# Two Helices on a Nuclease Surface: A Case Study in Side-Chain Recognition

The target is a putative pre-16S rRNA nuclease from Actinomycetota, possibly one domain of the full protein. The binder is a 66-residue miniprotein made of two helices joined by a short turn. Every structure and binding effect described here is a model's prediction, not an experimental finding.

Target sequence: MRALCLDLGRRRIGVAVSDRSGTVASARTVLERSGSRERDYRRIAALVREEEAEIVVVGLPLSMNGGHGAAAKGALSEAQAIGSVVGVPVVTHDERLSTVTAERTLREAGLDGRKRRAVVDKVAAAVILQSWLDTRRSGARRSDSGASDAEAPRP

Starting design: MSPAEREARLRDLQRRAEDKFDEHMRLFKEVERAEREGSPEVERLRREKKRAFDEQFALYGEYLSV

This is the structural model for those sequences.
């Protein structure tokens, strides 16, 4: 199942795609926001078609305390609007619940300059997507097998 | 509400939203199949797909309100 991930930034939208099996995520592109949501969503829909994506994943920028609910609510509103336009299922992924947030933070701390910022934007979408793919794979394996002995105990 | 209770509620809402997403994905594929085969169930399946999408996003909204 080929997935496309959006990291909805204020000025830019990071884009990543998975392979056809939905196993490995890779950075794809960064879209600069045009100032028109309608135009931007049409560009996203075109990318979904071009990449033959079957699912869109949208990262939710949640703080550890949830104190920045406005940013997360804005991303949710956009994800819903995007889902009404792109013609494929849309899901959100909480960036706090994975190792992607820690790795992203460490990479940003070690980077400076404009070129490194562009790399961070592309990589962030790929790390979010990889986190979501790994979470679904673990959940699907547990459901299919019905066994928990091969995995860590559930929390 | 304690932090532990709040976190448990957030995990429950996320799980329920993921279940609705999985339902929406199944219905999406069922609608595509029904459209391809000319099934008389297409309209009913489309309504169920939209309902699953709306419920999924209602759960996301509830998650953000906790």
């Amino acid at each position: 199942m080929r997935a496309l991930c959006l990291d909805l930034g204020r000025r830019r939208i990071g884009v990543a795609v998975s392979d056809r099996s939905g196993t490995v995520a890779s950075a794809r592109t960064v879209l600069e926001r045009s100032g028109s949501r309608e135009r931007d969503y049409r560009r996203i829909a075109a990318l979904v078609r071009e990449e033959e994506a079957e699912i869109v994943v949208v990262g939710l920028p949640l703080s550890m305390n949830g104190g920045h609910g406005a940013a997360a609510k804005g991303a949710l509103s956009e994800a819903q609007a995007i889902g009404s336009v792109v013609g494929v299922p849309v899901v959100t992924h909480d960036e706090r619940l994975s190792t992607v947030t820690a790795e992203r933070t460490l990479r940003e701390a070690g980077l400076d300059g404009r070129k490194r910022r562009a790399v961070v934007d592309k990589v962030a979408a790929a790390v979010i997507l990889q986190s979501w793919l790994d979470t679904r794979r673990s959940g699907a394996r547990r459901s299919d097998s019905g066994a928990s002995d091969a995995e860590a105990p559930r929390p | 509400m304690s932090p532990a209770e709040r976190e448990a509620r957030l995990r429950d809402l996320q799980r329920r939203a993921e279940d609705k997403f999985d339902e929406h994905m199944r219905l999406f594929k069922e609608v595509e199949r029904a459209e391809r085969e000319g099934s008389p169930e297409v309209e009913r399946l489309r309504r169920e797909k939209k309902r699953a999408f709306d419920e999924q996003f209602a759960l996301y909204g509830e998650y953000l309100s906790v």

In the modelled complex, both binder helices lie against the target. Helix 1 offers Phe21, His24, Met25 and Phe28 to a nonpolar patch that includes the target's Ile55, Pro89, Val90 and Val91, while binder Asp22 forms a salt bridge with target Arg136. Helix 2 sets Phe53, Phe57 and Leu64 against the target helix carrying Ala72, Leu76, Ala79 and Gln80. Between these areas, binder Gln56 and Tyr60 hydrogen-bond to the target's backbone at Val90 and Thr92, and Tyr63 reaches target Asp94 and Arg96. This design is the first template; each candidate below is compared with the template of its moment.

## Q56H and F57I

Two neighbours on helix 2 change together. In the template, Gln56 hydrogen-bonds to the backbone of target Val90, and Phe57 lies against target Leu76, Ala79 and Gln80. The candidate is less likely to bind, by the model, and the template stays. Neither new side chain is placed reliably. Isoleucine lacks phenylalanine's flat aromatic ring, which may matter, but the pair cannot be separated.

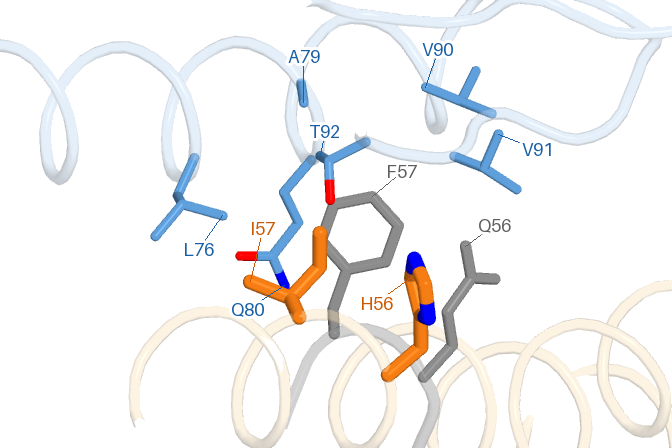
Binder mutations Q56H and F57I near target Leu76, Ala79, Gln80, Val90, Val91 and Thr92, with the old side chains gray, the new ones orange and the target's residues blue. Throughout, dashed lines are the polar contacts of just the one model drawn; some don't hold up in repeat predictions, and the text doesn't count them.

## D22E

Asp22, on helix 1, forms a salt bridge with target Arg136. The mutation keeps the negative charge but lengthens the side chain. Predicted affinity is higher, and Glu22 enters the template. The salt bridge remains, while the binder shifts slightly and its Met25 loses touch with target Met1. The extra reach may suit the arginine better, though the contacts alone do not prove it.

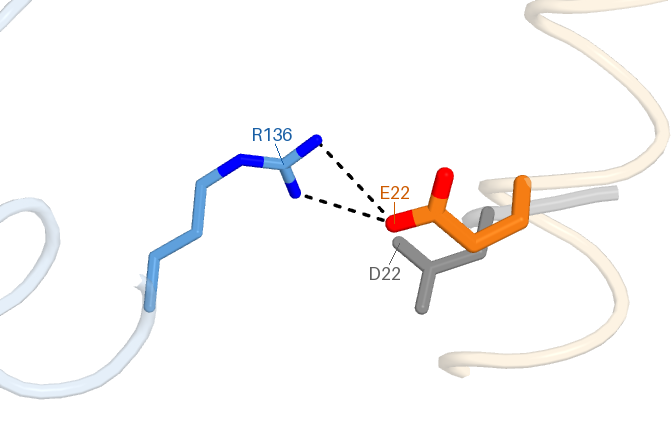
Binder mutation D22E facing target Arg136.

## Y60T

Tyr60, on helix 2, rests on target Leu76, Val91 and Thr92 and hydrogen-bonds to the backbone of Thr92. Threonine is much smaller and has no ring. The mutation is predicted to boost binding greatly, and Thr60 joins the template. Only the contact with target Leu76 survives, so the contact list does not explain the gain. Perhaps the bulky ring was a poor fit here.

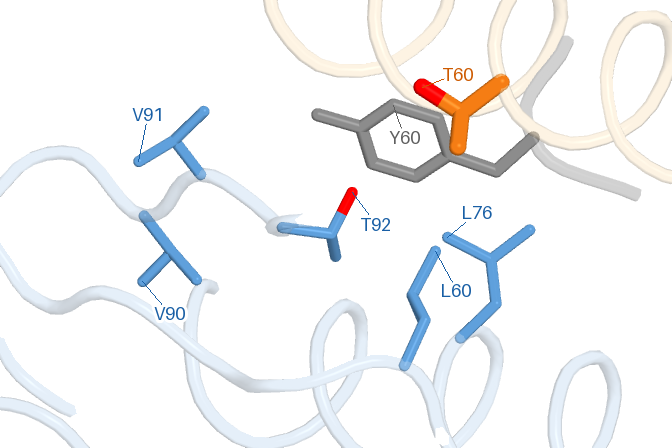
Binder mutation Y60T near target Leu60, Leu76, Val90, Val91 and Thr92.

## Q56E

Here Gln56, still hydrogen-bonded to the backbone of target Val90, becomes glutamate, similar in size but negatively charged. The mutation is expected to reduce affinity sharply, so the template is unchanged. The model cannot settle the new side chain. A full charge beside nonpolar valines is a likely cost.

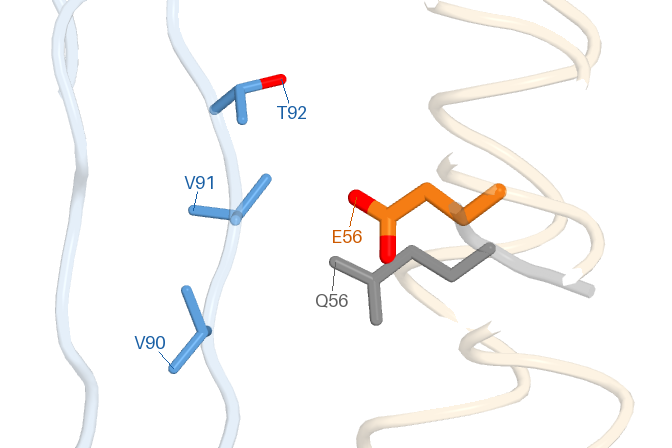
Binder mutation Q56E near target Val90, Val91 and Thr92.

## F21H and D54N

Phe21, on helix 1, lies against target Ile55, Pro89, Val90 and Val91. Asp54, on helix 2, only grazes target Gln80. With both mutated, the candidate is much less likely to bind, by the model, and is set aside. Neither replacement has a dependable placement. Histidine is more polar than phenylalanine and may suit the nonpolar patch less well, but the change at 54 came with it.

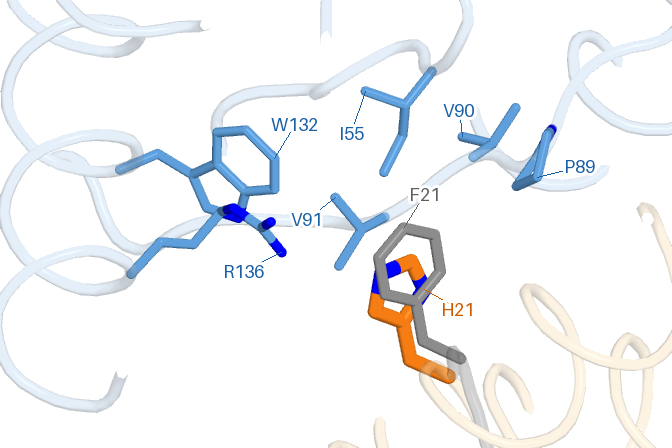
Binder mutation F21H near target Ile55, Pro89, Val90, Val91, Trp132 and Arg136.

## K49Y

Lys49, on helix 2, has no lasting contact with the target. Tyrosine swaps its positive charge for a large aromatic ring. Predicted affinity is far lower, and Lys49 stays. The model finds no trustworthy position for Tyr49, so the contacts leave the loss unexplained.

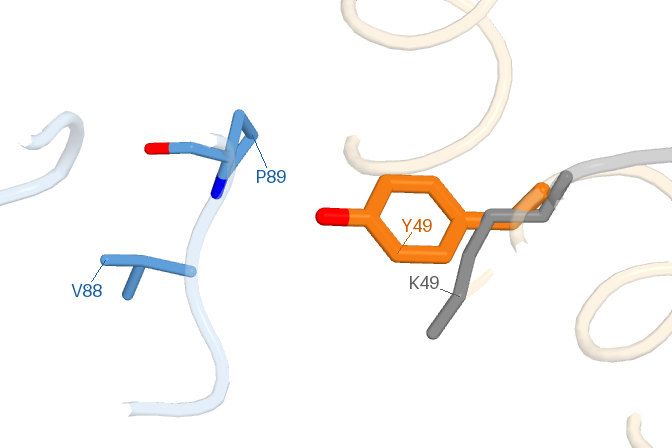
Binder mutation K49Y near target Val88 and Pro89.

## M25L

Met25, on helix 1, touches target Ile55 and Pro89. Leucine is also nonpolar, but shorter and branched. The mutation is predicted to diminish binding, and methionine is retained. Leu25 keeps Ile55 but loses Pro89, and neighbouring Phe21 loses target Val90. Methionine's longer, more flexible chain probably fills this space better.

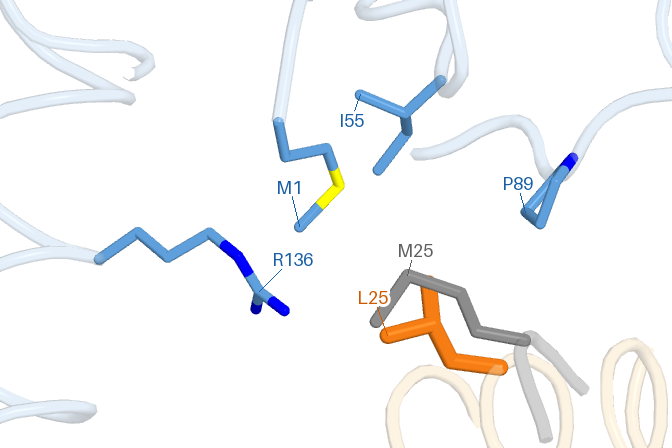
Binder mutation M25L near target Met1, Ile55, Pro89 and Arg136.

## F28L and Q56W

Phe28, on helix 1, covers target Gly87, Val88 and Pro89, while Gln56 keeps its hydrogen bond to the backbone of target Val90. Both change at once, and the candidate is expected to have greatly reduced affinity; the template stands. Neither new side chain can be placed with assurance. Tryptophan is much bulkier than glutamine, a possible problem, yet the share of each mutation is unknown.

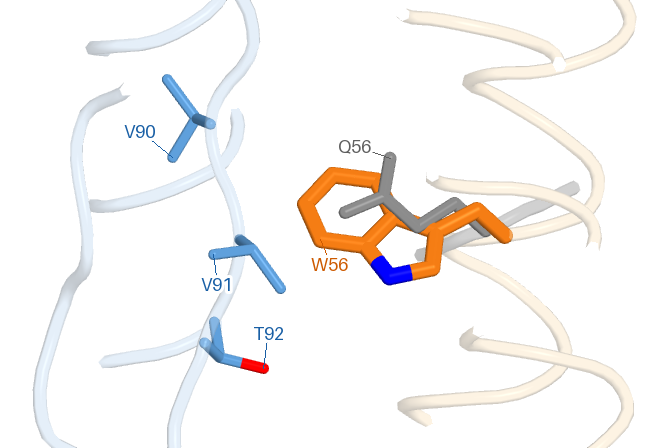
Binder mutation Q56W, laid onto the earlier design's position, near target Val90, Val91 and Thr92.

## H24T

His24, on helix 1, sits against target Pro89. Threonine is smaller and lacks the ring. This candidate is more likely to bind, by the model, and Thr24 is carried forward. The new side chain makes no lasting contact, so the gain is not visible in the contacts. A smaller residue may simply ease crowding beside the proline.

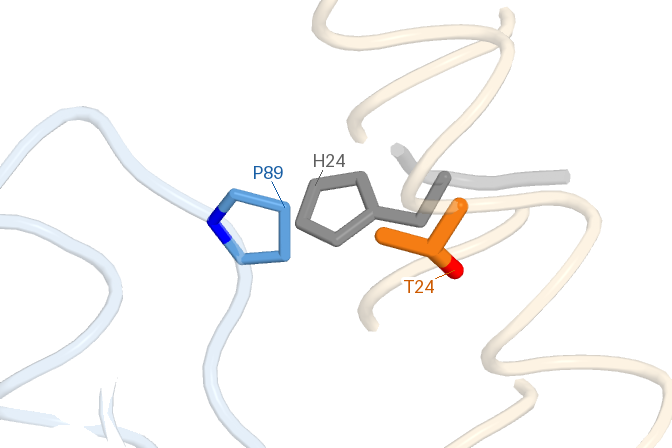
Binder mutation H24T beside target Pro89.

## K49Y on the Thr24 template

The same substitution is now made with Thr24 in place; Lys49 still has no steady partner on the target. Predicted affinity is much lower, and the template holds. This time the whole binder is modelled in a different position, with Tyr49 against target Val24, Ala25 and Ser26 and hydrogen-bonded to the backbone of Ala25. A large aromatic residue may favor a competing arrangement.

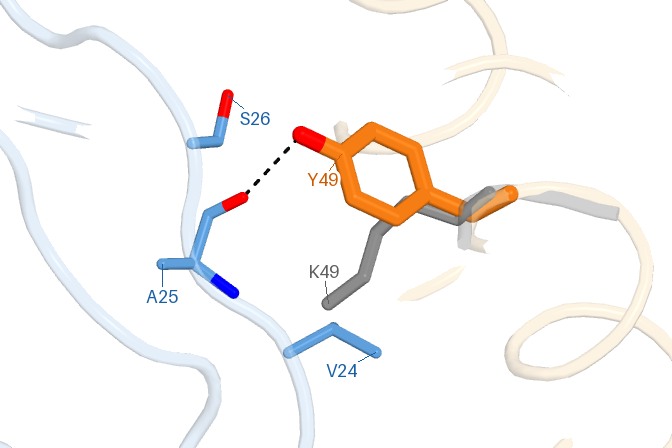
Binder mutation K49Y near target Val24, Ala25 and Ser26, with the old binder laid onto the new position.

## Q56E on the Thr24 template

Gln56, hydrogen-bonded to the backbone of target Val90, again becomes glutamate. The mutation is predicted to weaken binding severely, and glutamine remains. The binder moves somewhat, and Glu56 only grazes target Val90 and Val91, without the hydrogen bond. The added charge is again the likeliest culprit.

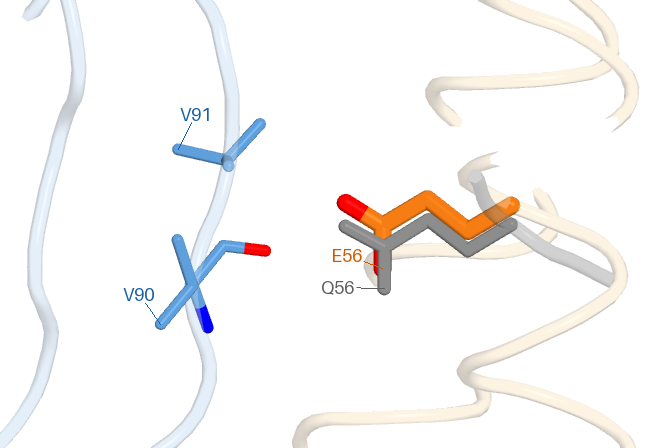
Binder mutation Q56E near target Val90 and Val91.

## F28H

Phe28 lies over target Gly87, Val88 and Pro89. Histidine keeps an aromatic ring, but a smaller and more polar one. Predicted affinity is essentially unchanged, and the template keeps Phe28. His28 retains only Pro89, which suggests that the other contacts contribute little on balance.

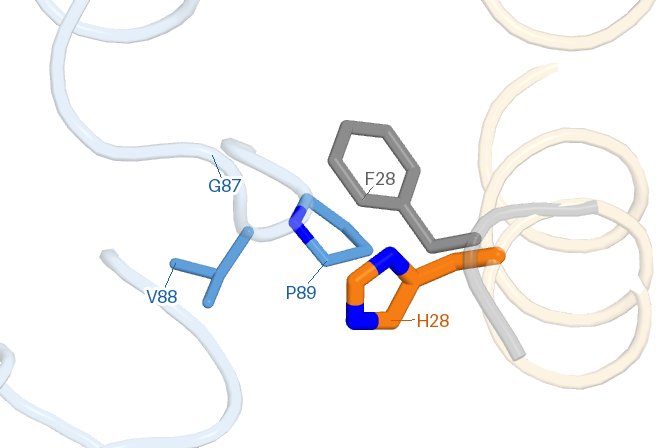
Binder mutation F28H near target Gly87, Val88 and Pro89.

## L64S

Leu64, near the end of helix 2, touches target His68, Ala72, Lys73 and Leu76. Serine is small and polar. The candidate is far less likely to bind, by the model, and leucine stays. Ser64 is not placed reliably. Losing nonpolar bulk beside Ala72 and Leu76 is a plausible reason.

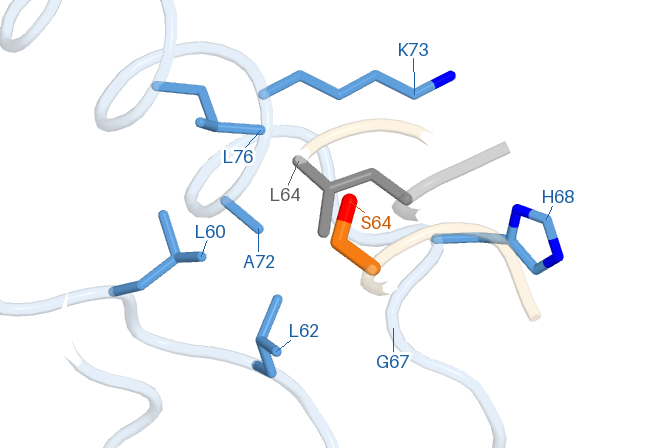
Binder mutation L64S near target Leu60, Leu62, Gly67, His68, Ala72, Lys73 and Leu76.

## F57R

Phe57 sits against target Leu76, Ala79, Gln80 and Val90. Arginine replaces its ring with a long, positively charged chain. The mutation is expected to reduce affinity drastically, so Phe57 is kept. The model offers no secure placement for Arg57. A charge is poorly suited to these largely nonpolar neighbours.

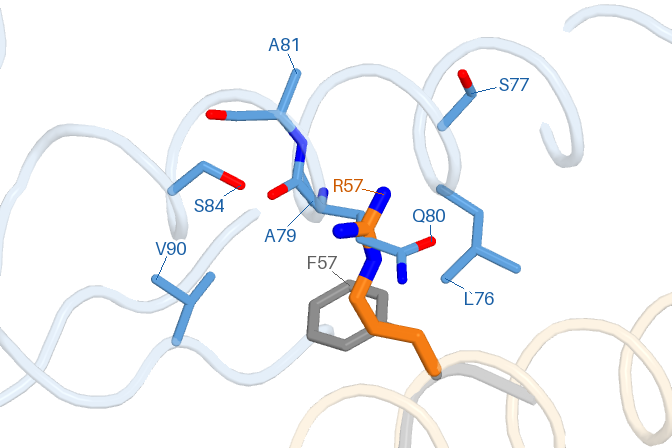
Binder mutation F57R, laid onto the earlier design's position, near target Leu76, Ser77, Ala79, Gln80, Ala81, Ser84 and Val90.

## F28H and T60M

F28H returns, now paired with a change at Thr60. Phe28 touches target Gly87, Val88 and Pro89; Thr60 touches target Leu76. Together the mutations are predicted to enhance binding, and both His28 and Met60 enter the template. His28 keeps Pro89, Met60 keeps Leu76, and binder Phe21 gains target Trp132. Since F28H alone changed little on this same template, the gain seems to need Met60, whose longer nonpolar chain may suit Leu76. Whether Met60 would suffice alone is untested.

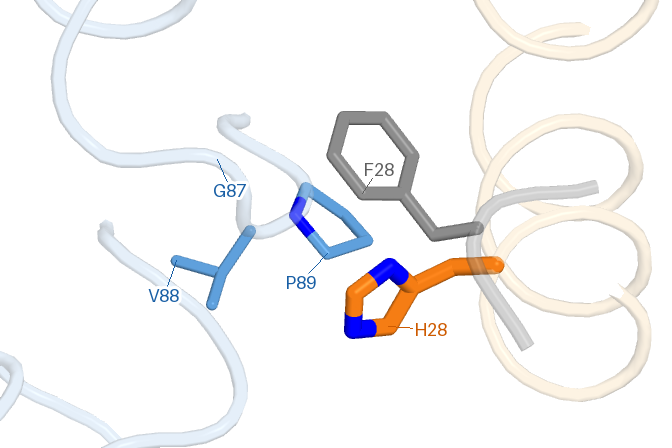
Binder mutation F28H, made together with T60M, near target Gly87, Val88 and Pro89.

## L10K

Leu10, on helix 1, has no steady contact with the target. Lysine brings a positive charge. Binding is predicted to be much the same, and the template keeps Leu10. Lys10 also finds no lasting partner, although binder Asp54 gains a hydrogen bond to target Gln80. A position away from the interface would be expected to tolerate such a change.

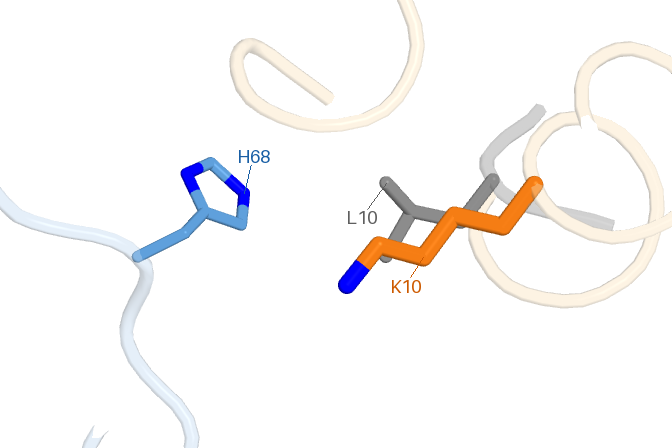
Binder mutation L10K, with target His68 shown.

## F57A and L64E

Two nonpolar residues of helix 2 change together: Phe57, against target Leu76, Ala79, Gln80 and Val90, and Leu64, against target Ala72, Lys73 and Leu76. Predicted affinity is far lower, and both originals remain. Neither new side chain has a dependable position. Alanine removes bulk and glutamate adds charge; either could hurt, and the pair does not say which does.

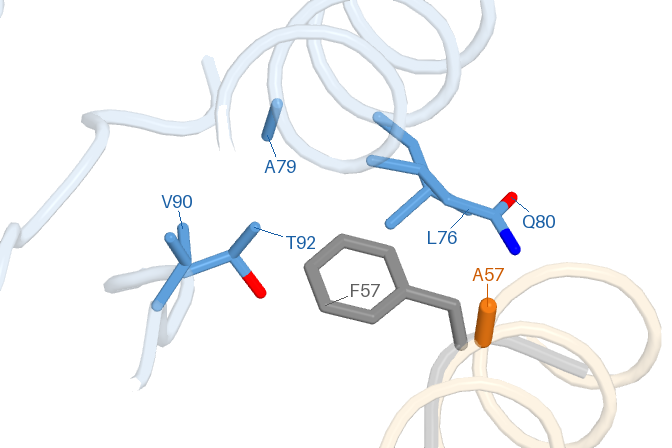
Binder mutation F57A, laid onto the earlier design's position, near target Leu76, Ala79, Gln80, Val90 and Thr92.

## L64F

Leu64, touching target Ala72, Lys73 and Leu76, becomes the larger, aromatic phenylalanine. The candidate is less likely to bind, by the model, and leucine is retained. Phe64 spreads to target Leu60, Leu62 and His68 while keeping Ala72 and Leu76. Broader contact therefore does not ensure a better prediction; the ring may be too large for this site.

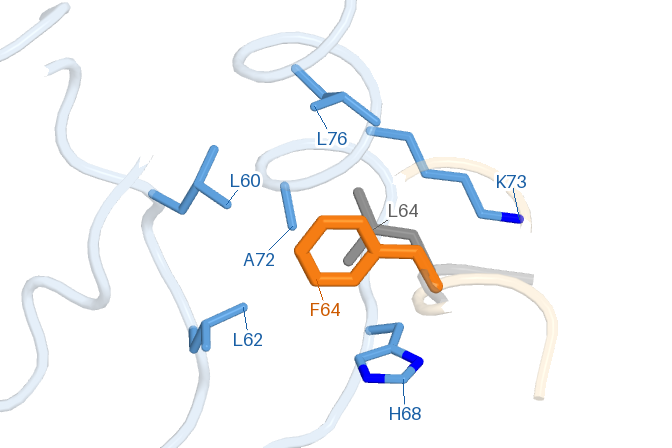
Binder mutation L64F near target Leu60, Leu62, His68, Ala72, Lys73 and Leu76.

## The final design

The best design is the template carrying D22E, H24T, F28H and Y60M. It is predicted to bind far better than the starting design.

Final design: MSPAEREARLRDLQRRAEDKFEETMRLHKEVERAEREGSPEVERLRREKKRAFDEQFALMGEYLSV

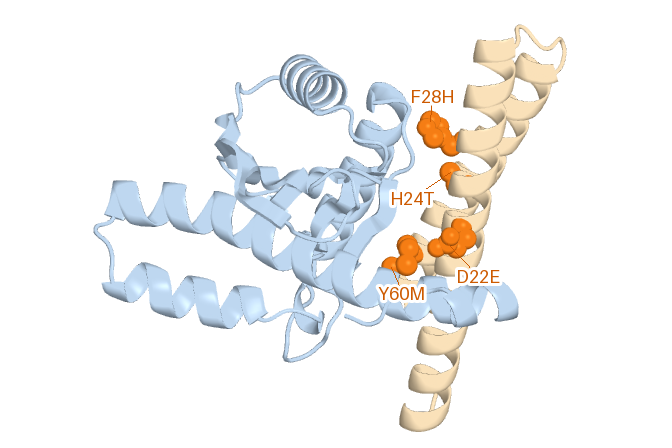
The whole final complex, with the target pale blue, the binder pale orange and the side chains that differ from the start as orange spheres.

## What this target wants from a binder

The predictions favor a nonpolar core on both helices. On helix 1, Phe21 suits the patch around target Ile55, Pro89, Val90 and Val91, though its only replacement, histidine, came with a second mutation. Met25 is preferred to leucine. At position 22, an acid should face target Arg136, with glutamate favored over aspartate.

On helix 2, the predictions favor Phe57 and Leu64 against the target's Ala72 to Gln80 stretch. Arginine at 57 and serine at 64 are each strongly disfavored alone, and even phenylalanine at 64 falls short. Position 56 calls for a neutral glutamine near target Val90: glutamate fares badly on two templates, while histidine and tryptophan were tried only alongside other changes.

Position 60 appears to prefer a side chain without a ring. Threonine improves on tyrosine, and methionine does better still in company with His28. Position 28 accepts phenylalanine or histidine about equally, and position 24 favors threonine over histidine. Phe53 and Tyr63 also touch the target but were never varied, so their importance remains open.

What to avoid is charge or lost bulk in the nonpolar core, and a large aromatic residue at position 49, where tyrosine is strongly disfavored twice. Contacts are a useful guide, but not a sufficient one: some predicted gains come with fewer of them.